Student: The target is the bacterial thiamine biosynthesis protein ThiS.

Target sequence: MHLMVNGQEKELAAGSTVADLVADCGFRPGSVVVERNEEIVSGEAWRDVQLATDDVIEIVQFMGGGC

Starting nanobody, numbered sequentially: QVQLQESGGGLVQAGGSLTLSCAVSGLNPSIKFFGWFRQAPGKEREFVAAIPRRGGETYYTDSVKGRFTISRDNAKNTVFLQMNSLKPEDTAVYYCAAIRLRRDRKTREFYLEYYWGQGTQVTVSS

Predicted structure:
């Protein structure tokens, strides 16, 4: 599937979750904020939220960082 | 203008406890999180804990999980850090932060902007 992550196009396997994307970017889970389509996704929900084609994802880390 | 003032720092024996407080004023709608950060001498400021402004899941760096608890009193706009089982390596200046999500108008990049307090010293003796 094709989506936008931090303003860049990214390809992920169908059925990928927010948790899969965070892991793919190499962030440590306890320090990252994810916004999907202008709404913040709780870290508890990352494994349950499936990404969709054309999703707009913003990932930032406390004290800088990003994908 | 967002303003933050920390208090509650001091000298404590290893294994002891402290509670830090942060009074917050001048909030704007784009503030999404409050956090605690720390800076030991000669080191970069590091993330300690964060709490969403609207409540929900709290965030901690690995070295403090199970020992530190961030909390908030919404009625008084006060953020707390309960520090238990303190270790000498926890010695640092602790900063409270209000955290704003921003988008750069030109690049459209999403980033975090921080409003900092003045800091409060925590010293843990062995």
């Amino acid at each position: 599937m094709h989506l936008m992550v931090n303003g860049q196009e990214k390809e992920l396997a169908a059925g990928s979750t927010v948790a899969d994307l965070v892991a793919d970017c190499g962030f440590r889970p306890g320090s990252v904020v994810v916004e999907r389509n202008e709404e913040i996704v709780s870290g508890e929900a990352w494994r349950d939220v499936q990404l969709a084609t054309d999703d707009v994802i913003e990932i930032v880390q406390f004290m800088g960082g990003g994908c | 203008q967002v303003q933050l003032q920390e208090s509650g720092g001091g000298l404590v024996q290893a294994g002891g406890s402290l509670t830090l407080s942060c009074a917050v004023s001048g909030l704007n709608p784009s503030i999404k999180f409050f956090g605690w950060f720390r800076q030991a001498p000669g080191k970069e400021r590091e993330f300690v804990a964060a709490i969403p402004r609207r409540g929900g899941e709290t965030y901690y760096t690995d070295s403090v999980k199970g020992r530190f608890t961030i909390s908030r009193d919404n009625a008084k706009n006060t953020v707390f850090l309960q520090m238990n089982s303190l270790k000498p390596e926890d010695t640092a200046v602790y900063y409270c932060a209000a955290i704003r999500l921003r988008r750069d108008r030109k690049t459209r990049e999403f980033y975090l902007e921080y409003y900092w307090g003045q800091g409060t010293q925590v010293t843990v003796s062995s």

All structures and binding outcomes here are computed, with no experiment behind them.

Does F33H+Y59N, in the binder's CDR1 and CDR2, give ThiS a stronger partner than the starting design?

Tutor: No, a weaker one is predicted. Both aromatics become smaller and more polar, but neither design has a reliable pose, so contacts cannot explain it. The start remains the reference.

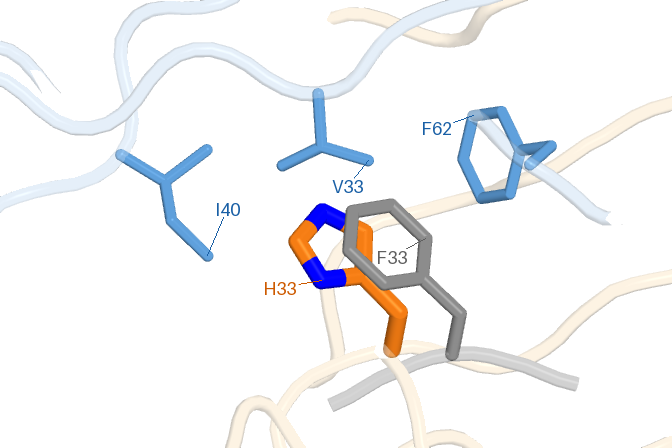
F33H near target V33, I40 and F62, with the old side chain gray, the new one orange and target residues blue. Here and below, any dashes link polar atoms that lie close in one sampled model; only those that persist from model to model count as bonds in the text.

Student: Does I99E+Y111T in CDR3 weaken binding?

Tutor: Yes, in the prediction. An acid replaces a hydrophobic side chain and a ring is removed, with the pose still uncertain.

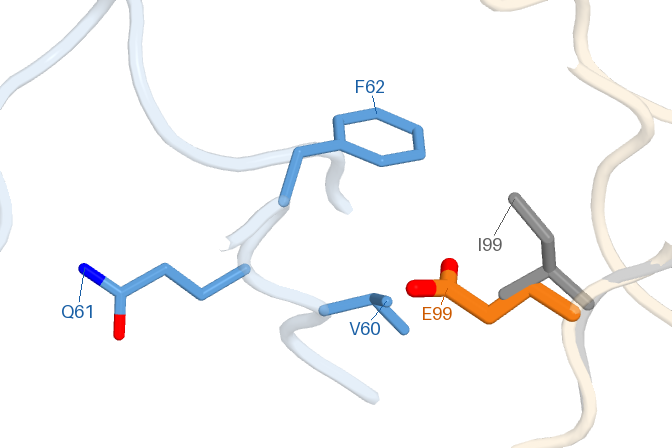
I99E near target V60, Q61 and F62, with the old binder overlaid on the new pose.

Student: Does F110I+L112R+Y114F, also in CDR3, gain or lose affinity?

Tutor: It loses predicted affinity. Position 112 becomes charged while 110 and 114 stay hydrophobic, but there are no trustworthy contacts to interpret.

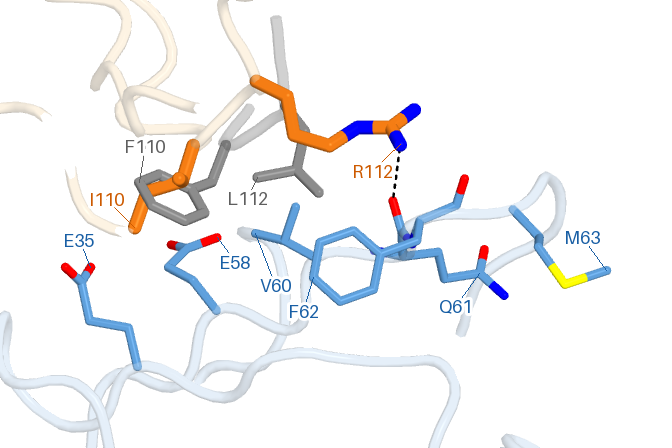
L112R and F110I near target E35, E58 and V60 through M63.

Student: Does F33K+A50T+Y59D make a stronger partner?

Tutor: No, a weaker one, as modelled. Swapping the CDR1 and CDR2 rings for charges, with a threonine at 50, leaves the pose unresolved. We keep the start.

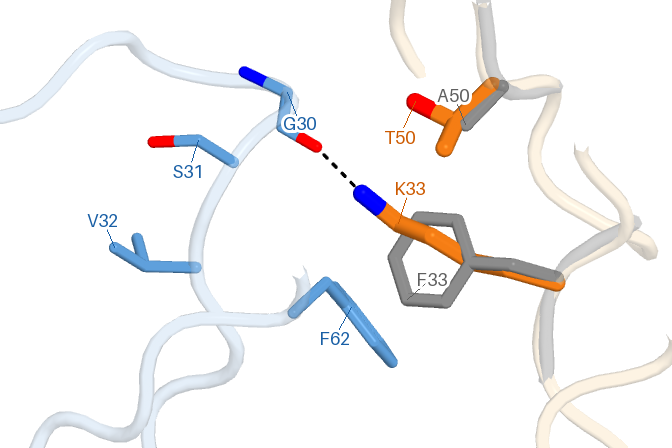
F33K and A50T near target G30, S31, V32 and F62, with the old binder overlaid on the new pose.

Student: Does K32R+F110K+L112F weaken binding?

Tutor: No, it is predicted to strengthen it, and a credible pose appears. R32 in CDR1 and K110 in CDR3 both form salt bridges with target E35, and K110 also lies against target E58. F112 covers target V33, V60, Q61 and F62. Positive charge beside acids and a ring on a largely hydrophobic patch both make sense, though their contributions cannot be separated. This becomes the reference.

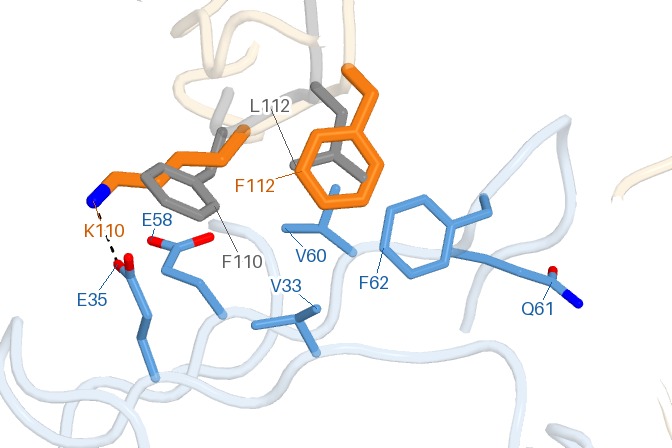
L112F and F110K with target V33, E35, E58, V60, Q61 and F62.

Student: Does F33Y+Y114F gain or lose affinity against that reference?

Tutor: It loses affinity in the model, and the pose becomes unreliable. In the reference, binder F33 rests on target V33 and F62, while Y114 lies against target M63 and hydrogen-bonds to its backbone. Adding a hydroxyl at the hydrophobic contact or removing one beside that backbone could be responsible.

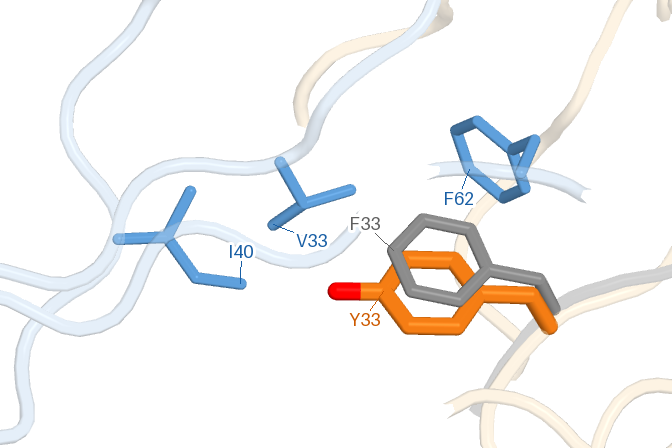
F33Y near target V33, I40 and F62.

Student: Is R103Y+R108F+K110S a stronger partner?

Tutor: No, it is expected to be weaker, with no dependable pose. These CDR3 replacements remove the salt bridges from R103 to target E58 and from K110 to target E35; R108 only grazed E58. Losing so much positive charge beside acidic residues probably hurts.

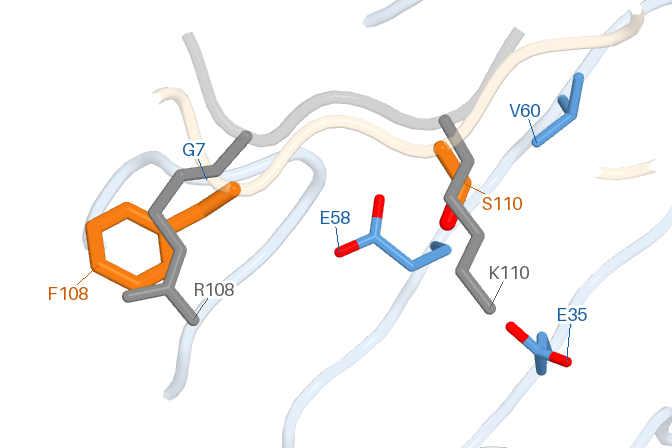
K110S and R108F near target G7, E35, E58 and V60.

Student: Does R32H+F33L in CDR1 weaken binding?

Tutor: No, predicted binding looks unaffected. H32 gives up the salt bridge to target E35, and L33 keeps target F62 but loses V33. Meanwhile K110 gains a salt bridge with target E38, which may compensate. The reference stays.

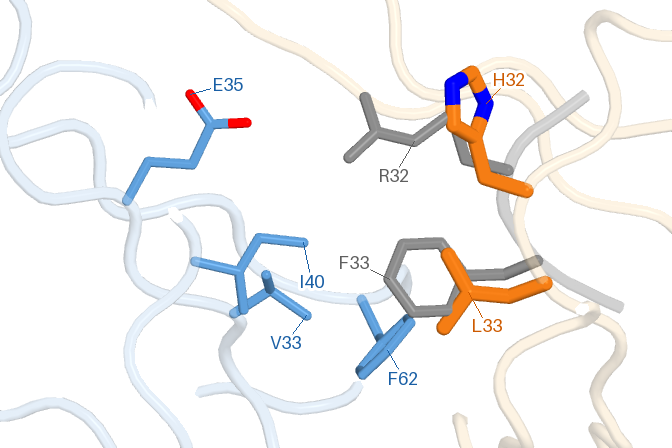
F33L and R32H near target V33, E35, I40 and F62.

Student: Does E57D+E109L gain or lose affinity?

Tutor: It gains predicted affinity. In CDR2, the shorter D57 keeps the hydrogen bond to the backbone of target G43, and now also touches and hydrogen-bonds to target S42. In CDR3, L109 sits against target N6 as the glutamate did. Binder Y59 also reaches target V32, and binder Y60 makes a backbone hydrogen bond with target G30. CDR2 seems to fit more closely, though either replacement may be the cause. Both are carried forward.

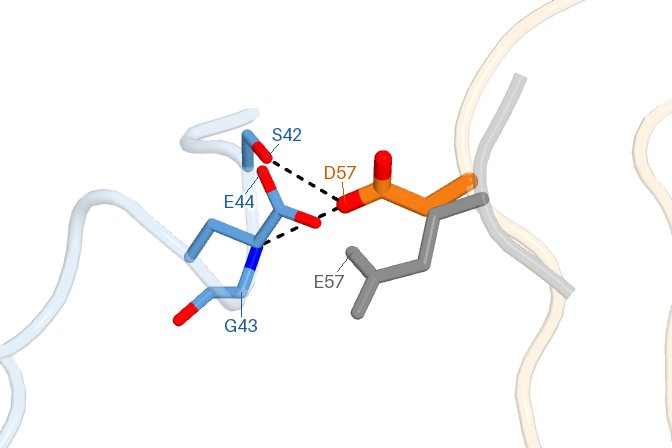
E57D with target S42, G43 and E44.

Student: Does R108W+K110S offer a stronger partner?

Tutor: No, a weaker one is computed. R108 had no lasting contact, and W108 only brushes target E58. S110 stays against E58 and makes a backbone hydrogen bond there, but the salt bridge to target E35 is gone, a plausible cost. Framework F47 also leaves target S31.

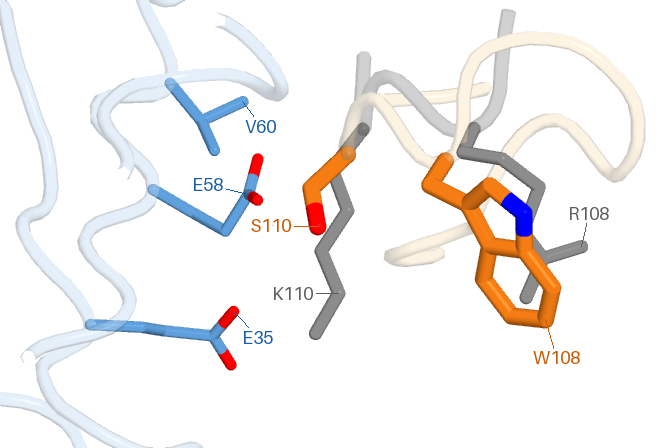
K110S and R108W near target E35, E58 and V60.

Student: Does Y59F+Y111D+F112Y weaken binding?

Tutor: Yes, according to the prediction. F59 keeps target V33 and F62 but loses G30 and V32, and Y112 keeps target V60 and F62 but loses V33 and Q61. Position 111 only skims target V60 either way. Other contacts shift too: the binder picks up target I40 and a salt bridge to E58, but loses its backbone bond to G30 and the L101 and L109 contacts. The gains apparently fall short.

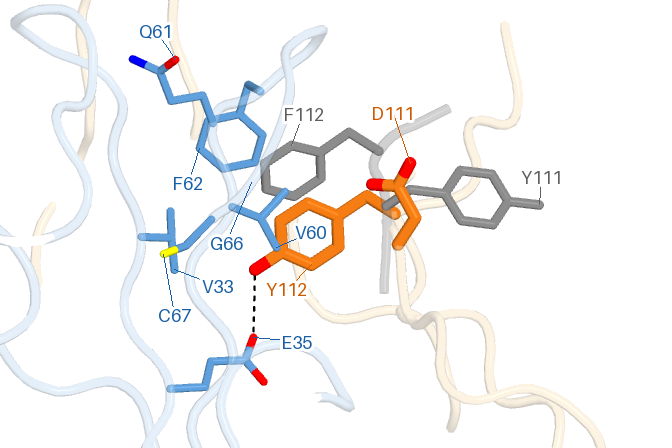
F112Y and Y111D near target V33, E35, V60, Q61 and F62.

Student: Does R54S+K110S+F112L gain or lose affinity?

Tutor: It loses modelled affinity. Position 54 in CDR2 makes no lasting contact either way. S110 reduces the salt bridge with target E35 to a hydrogen bond, and L112 no longer reaches target V33 or Q61. Binder Y59 and L101 lose packing too, while D57 gains a backbone bond to target E44 but sits near its like charge. Thinner packing and poorer charge pairing may both matter.

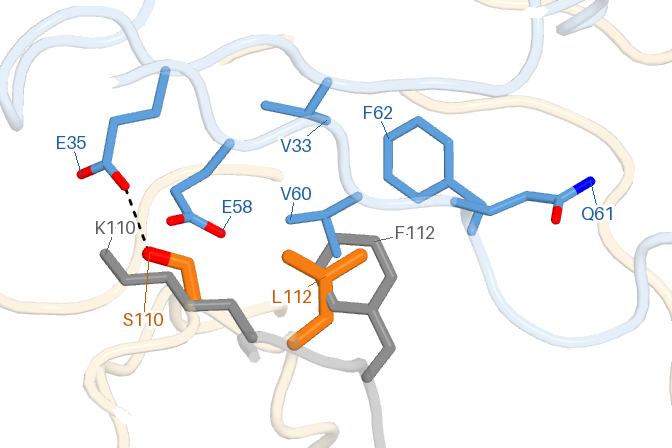
F112L and K110S with target V33, E35, E58, V60, Q61 and F62.

Student: Would R108M+Y114P be a stronger partner?

Tutor: No, the prediction is weaker. Position 108 stays clear of the target. P114 loses the packing and hydrogen bond with target M63, as might be expected of a short residue with no donor. Framework W116 also leaves M63, and F47 leaves target S31.

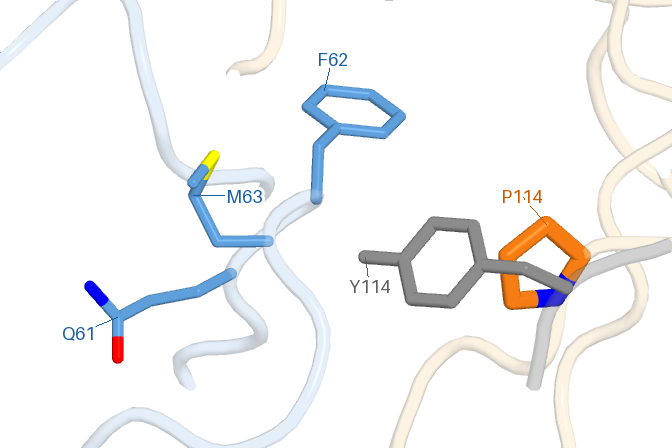
Y114P near target Q61, F62 and M63.

Student: Does I99W+L101D weaken binding?

Tutor: Yes, the predicted loss is large, and no reliable pose remains. In the reference, these CDR3 residues touch target F62 and V60 respectively. Tryptophan may crowd the former, while aspartate brings charge to the hydrophobic V60, near the acidic E35.

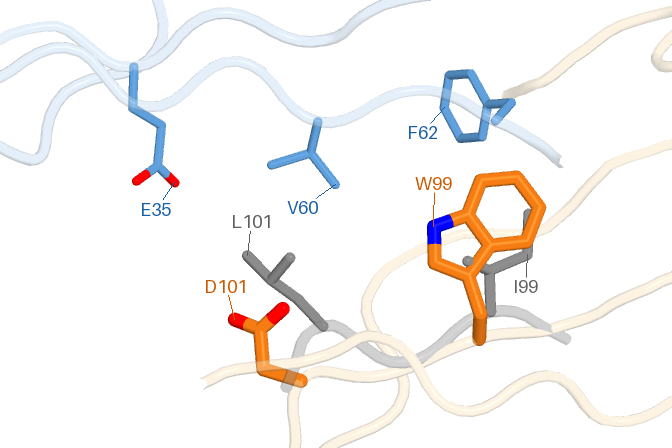
L101D and I99W near target E35, V60 and F62, with the variant overlaid on the earlier pose.

Student: Does L101I+Y114F gain or lose affinity?

Tutor: It is predicted to lose affinity. I101 leaves target V60 and just grazes E35. F114 loses both interactions with target M63 and only brushes F62. CDR2 also loses packing on target V32 and its backbone bond to G30. Side-chain branching and the tyrosine hydroxyl may each matter here.

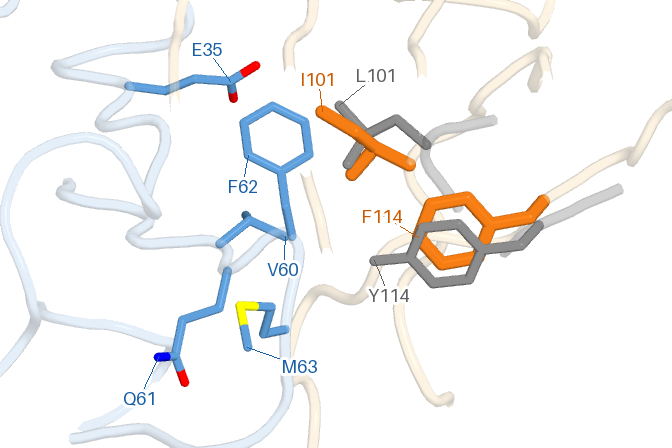
Y114F and L101I near target E35, V60, Q61, F62 and M63.

Student: Does Y59A+F112I give a stronger partner?

Tutor: No, a far weaker one in the model, without a credible pose. Binder Y59 spanned target G30, V32, V33 and F62, and F112 covered target V33 and V60 through F62. Shrinking both probably removes too much of the central packing.

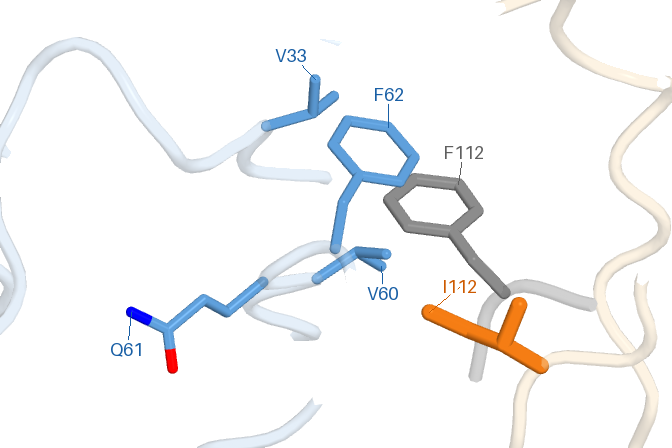
F112I near target V33, V60, Q61 and F62.

Student: Does G56D+R108H weaken binding?

Tutor: No, predicted binding strengthens. Neither 56 in CDR2 nor 108 in CDR3 holds a contact before or after, and D57 even loses its hydrogen bond to target S42, so the contacts do not explain the gain. This variant is the new reference.

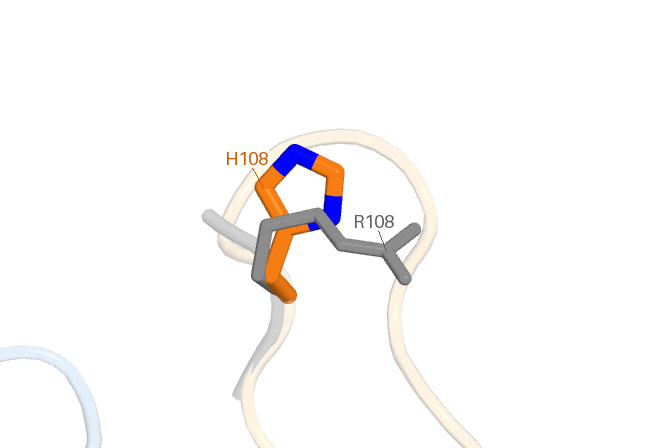
R108H, with no target residue close enough to be drawn.

Student: Does Y59K+F112M gain or lose affinity?

Tutor: It gains affinity, as computed. K59 loses target F62 but still lies along G30, V32 and V33, and adds a hydrogen bond to the V32 backbone. M112 retains target V33, V60, Q61 and F62. Long, flexible chains can apparently stand in for these rings, with lysine supplying a donor as well. The pair shares the credit and joins the reference.

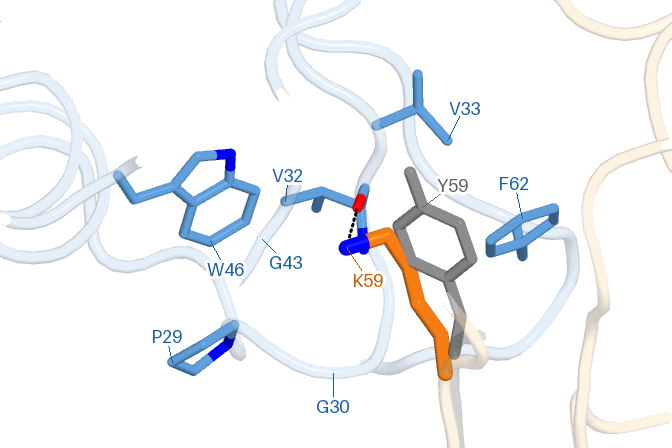
Y59K near target G30, V32, V33 and F62.

Student: Is F33M+D57R+M112V a stronger partner?

Tutor: No, a much weaker one is predicted, and the pose is no longer dependable. Binder F33 touched target V33, D57 met target S42 and the G43 backbone, and M112 spanned the hydrophobic patch. Valine may be too short and the charge reversal at 57 may suit that site poorly, but no single cause is isolated.

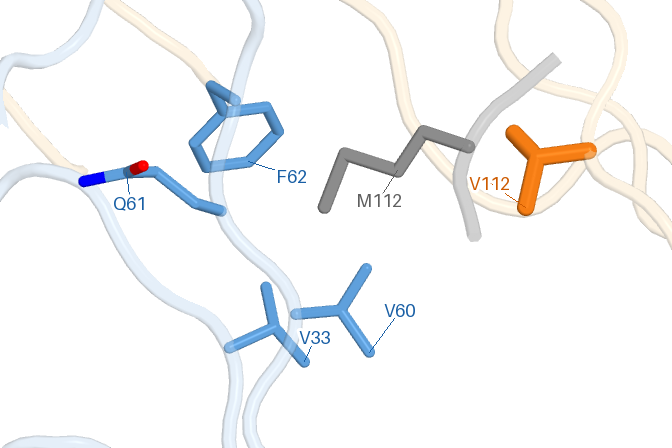
M112V near target V33, V60, Q61 and F62, with the variant overlaid on the earlier pose.

Student: Which design comes out best overall?

Tutor: The one carrying K32R+G56D+E57D+Y59K+R108H+E109L+F110K+L112M. Its predicted binding is far better than the start's, with moderate confidence in the interface.

Final sequence: QVQLQESGGGLVQAGGSLTLSCAVSGLNPSIRFFGWFRQAPGKEREFVAAIPRRGDDTKYTDSVKGRFTISRDNAKNTVFLQMNSLKPEDTAVYYCAAIRLRRDRKTHLKYMEYYWGQGTQVTVSS

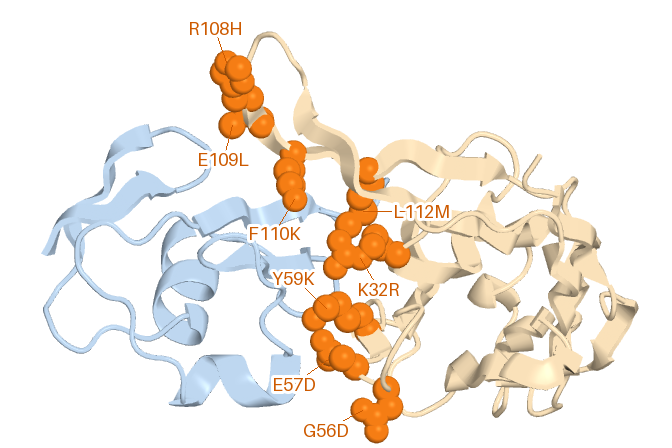
The final complex, with the target pale blue, the binder pale orange and side chains that differ from the start as orange spheres.

Student: What does this target want from a binder?

Tutor: The predictions favor hydrophobic cover for target V33, V60, F62 and M63. That comes from methionine or phenylalanine at binder 112, supported by F33, A50, I99, L101 and framework F37, F47 and W116. Y114 and F47 add hydrogen bonds to the M63 backbone.

Around this core, they favor complementary charges: binder K110 for target E35, R103 for target E58 and D62 for target R28. In CDR2, they favor lysine or tyrosine at 59 along target G30 to V33, and aspartate at 57 beside target S42 and G43.

They argue against branched or hydroxyl-bearing residues at 112, serine at 110, short residues at 59, acids at 99 or 101, and replacing Y114. Every variant combines replacements, so these preferences remain inferences.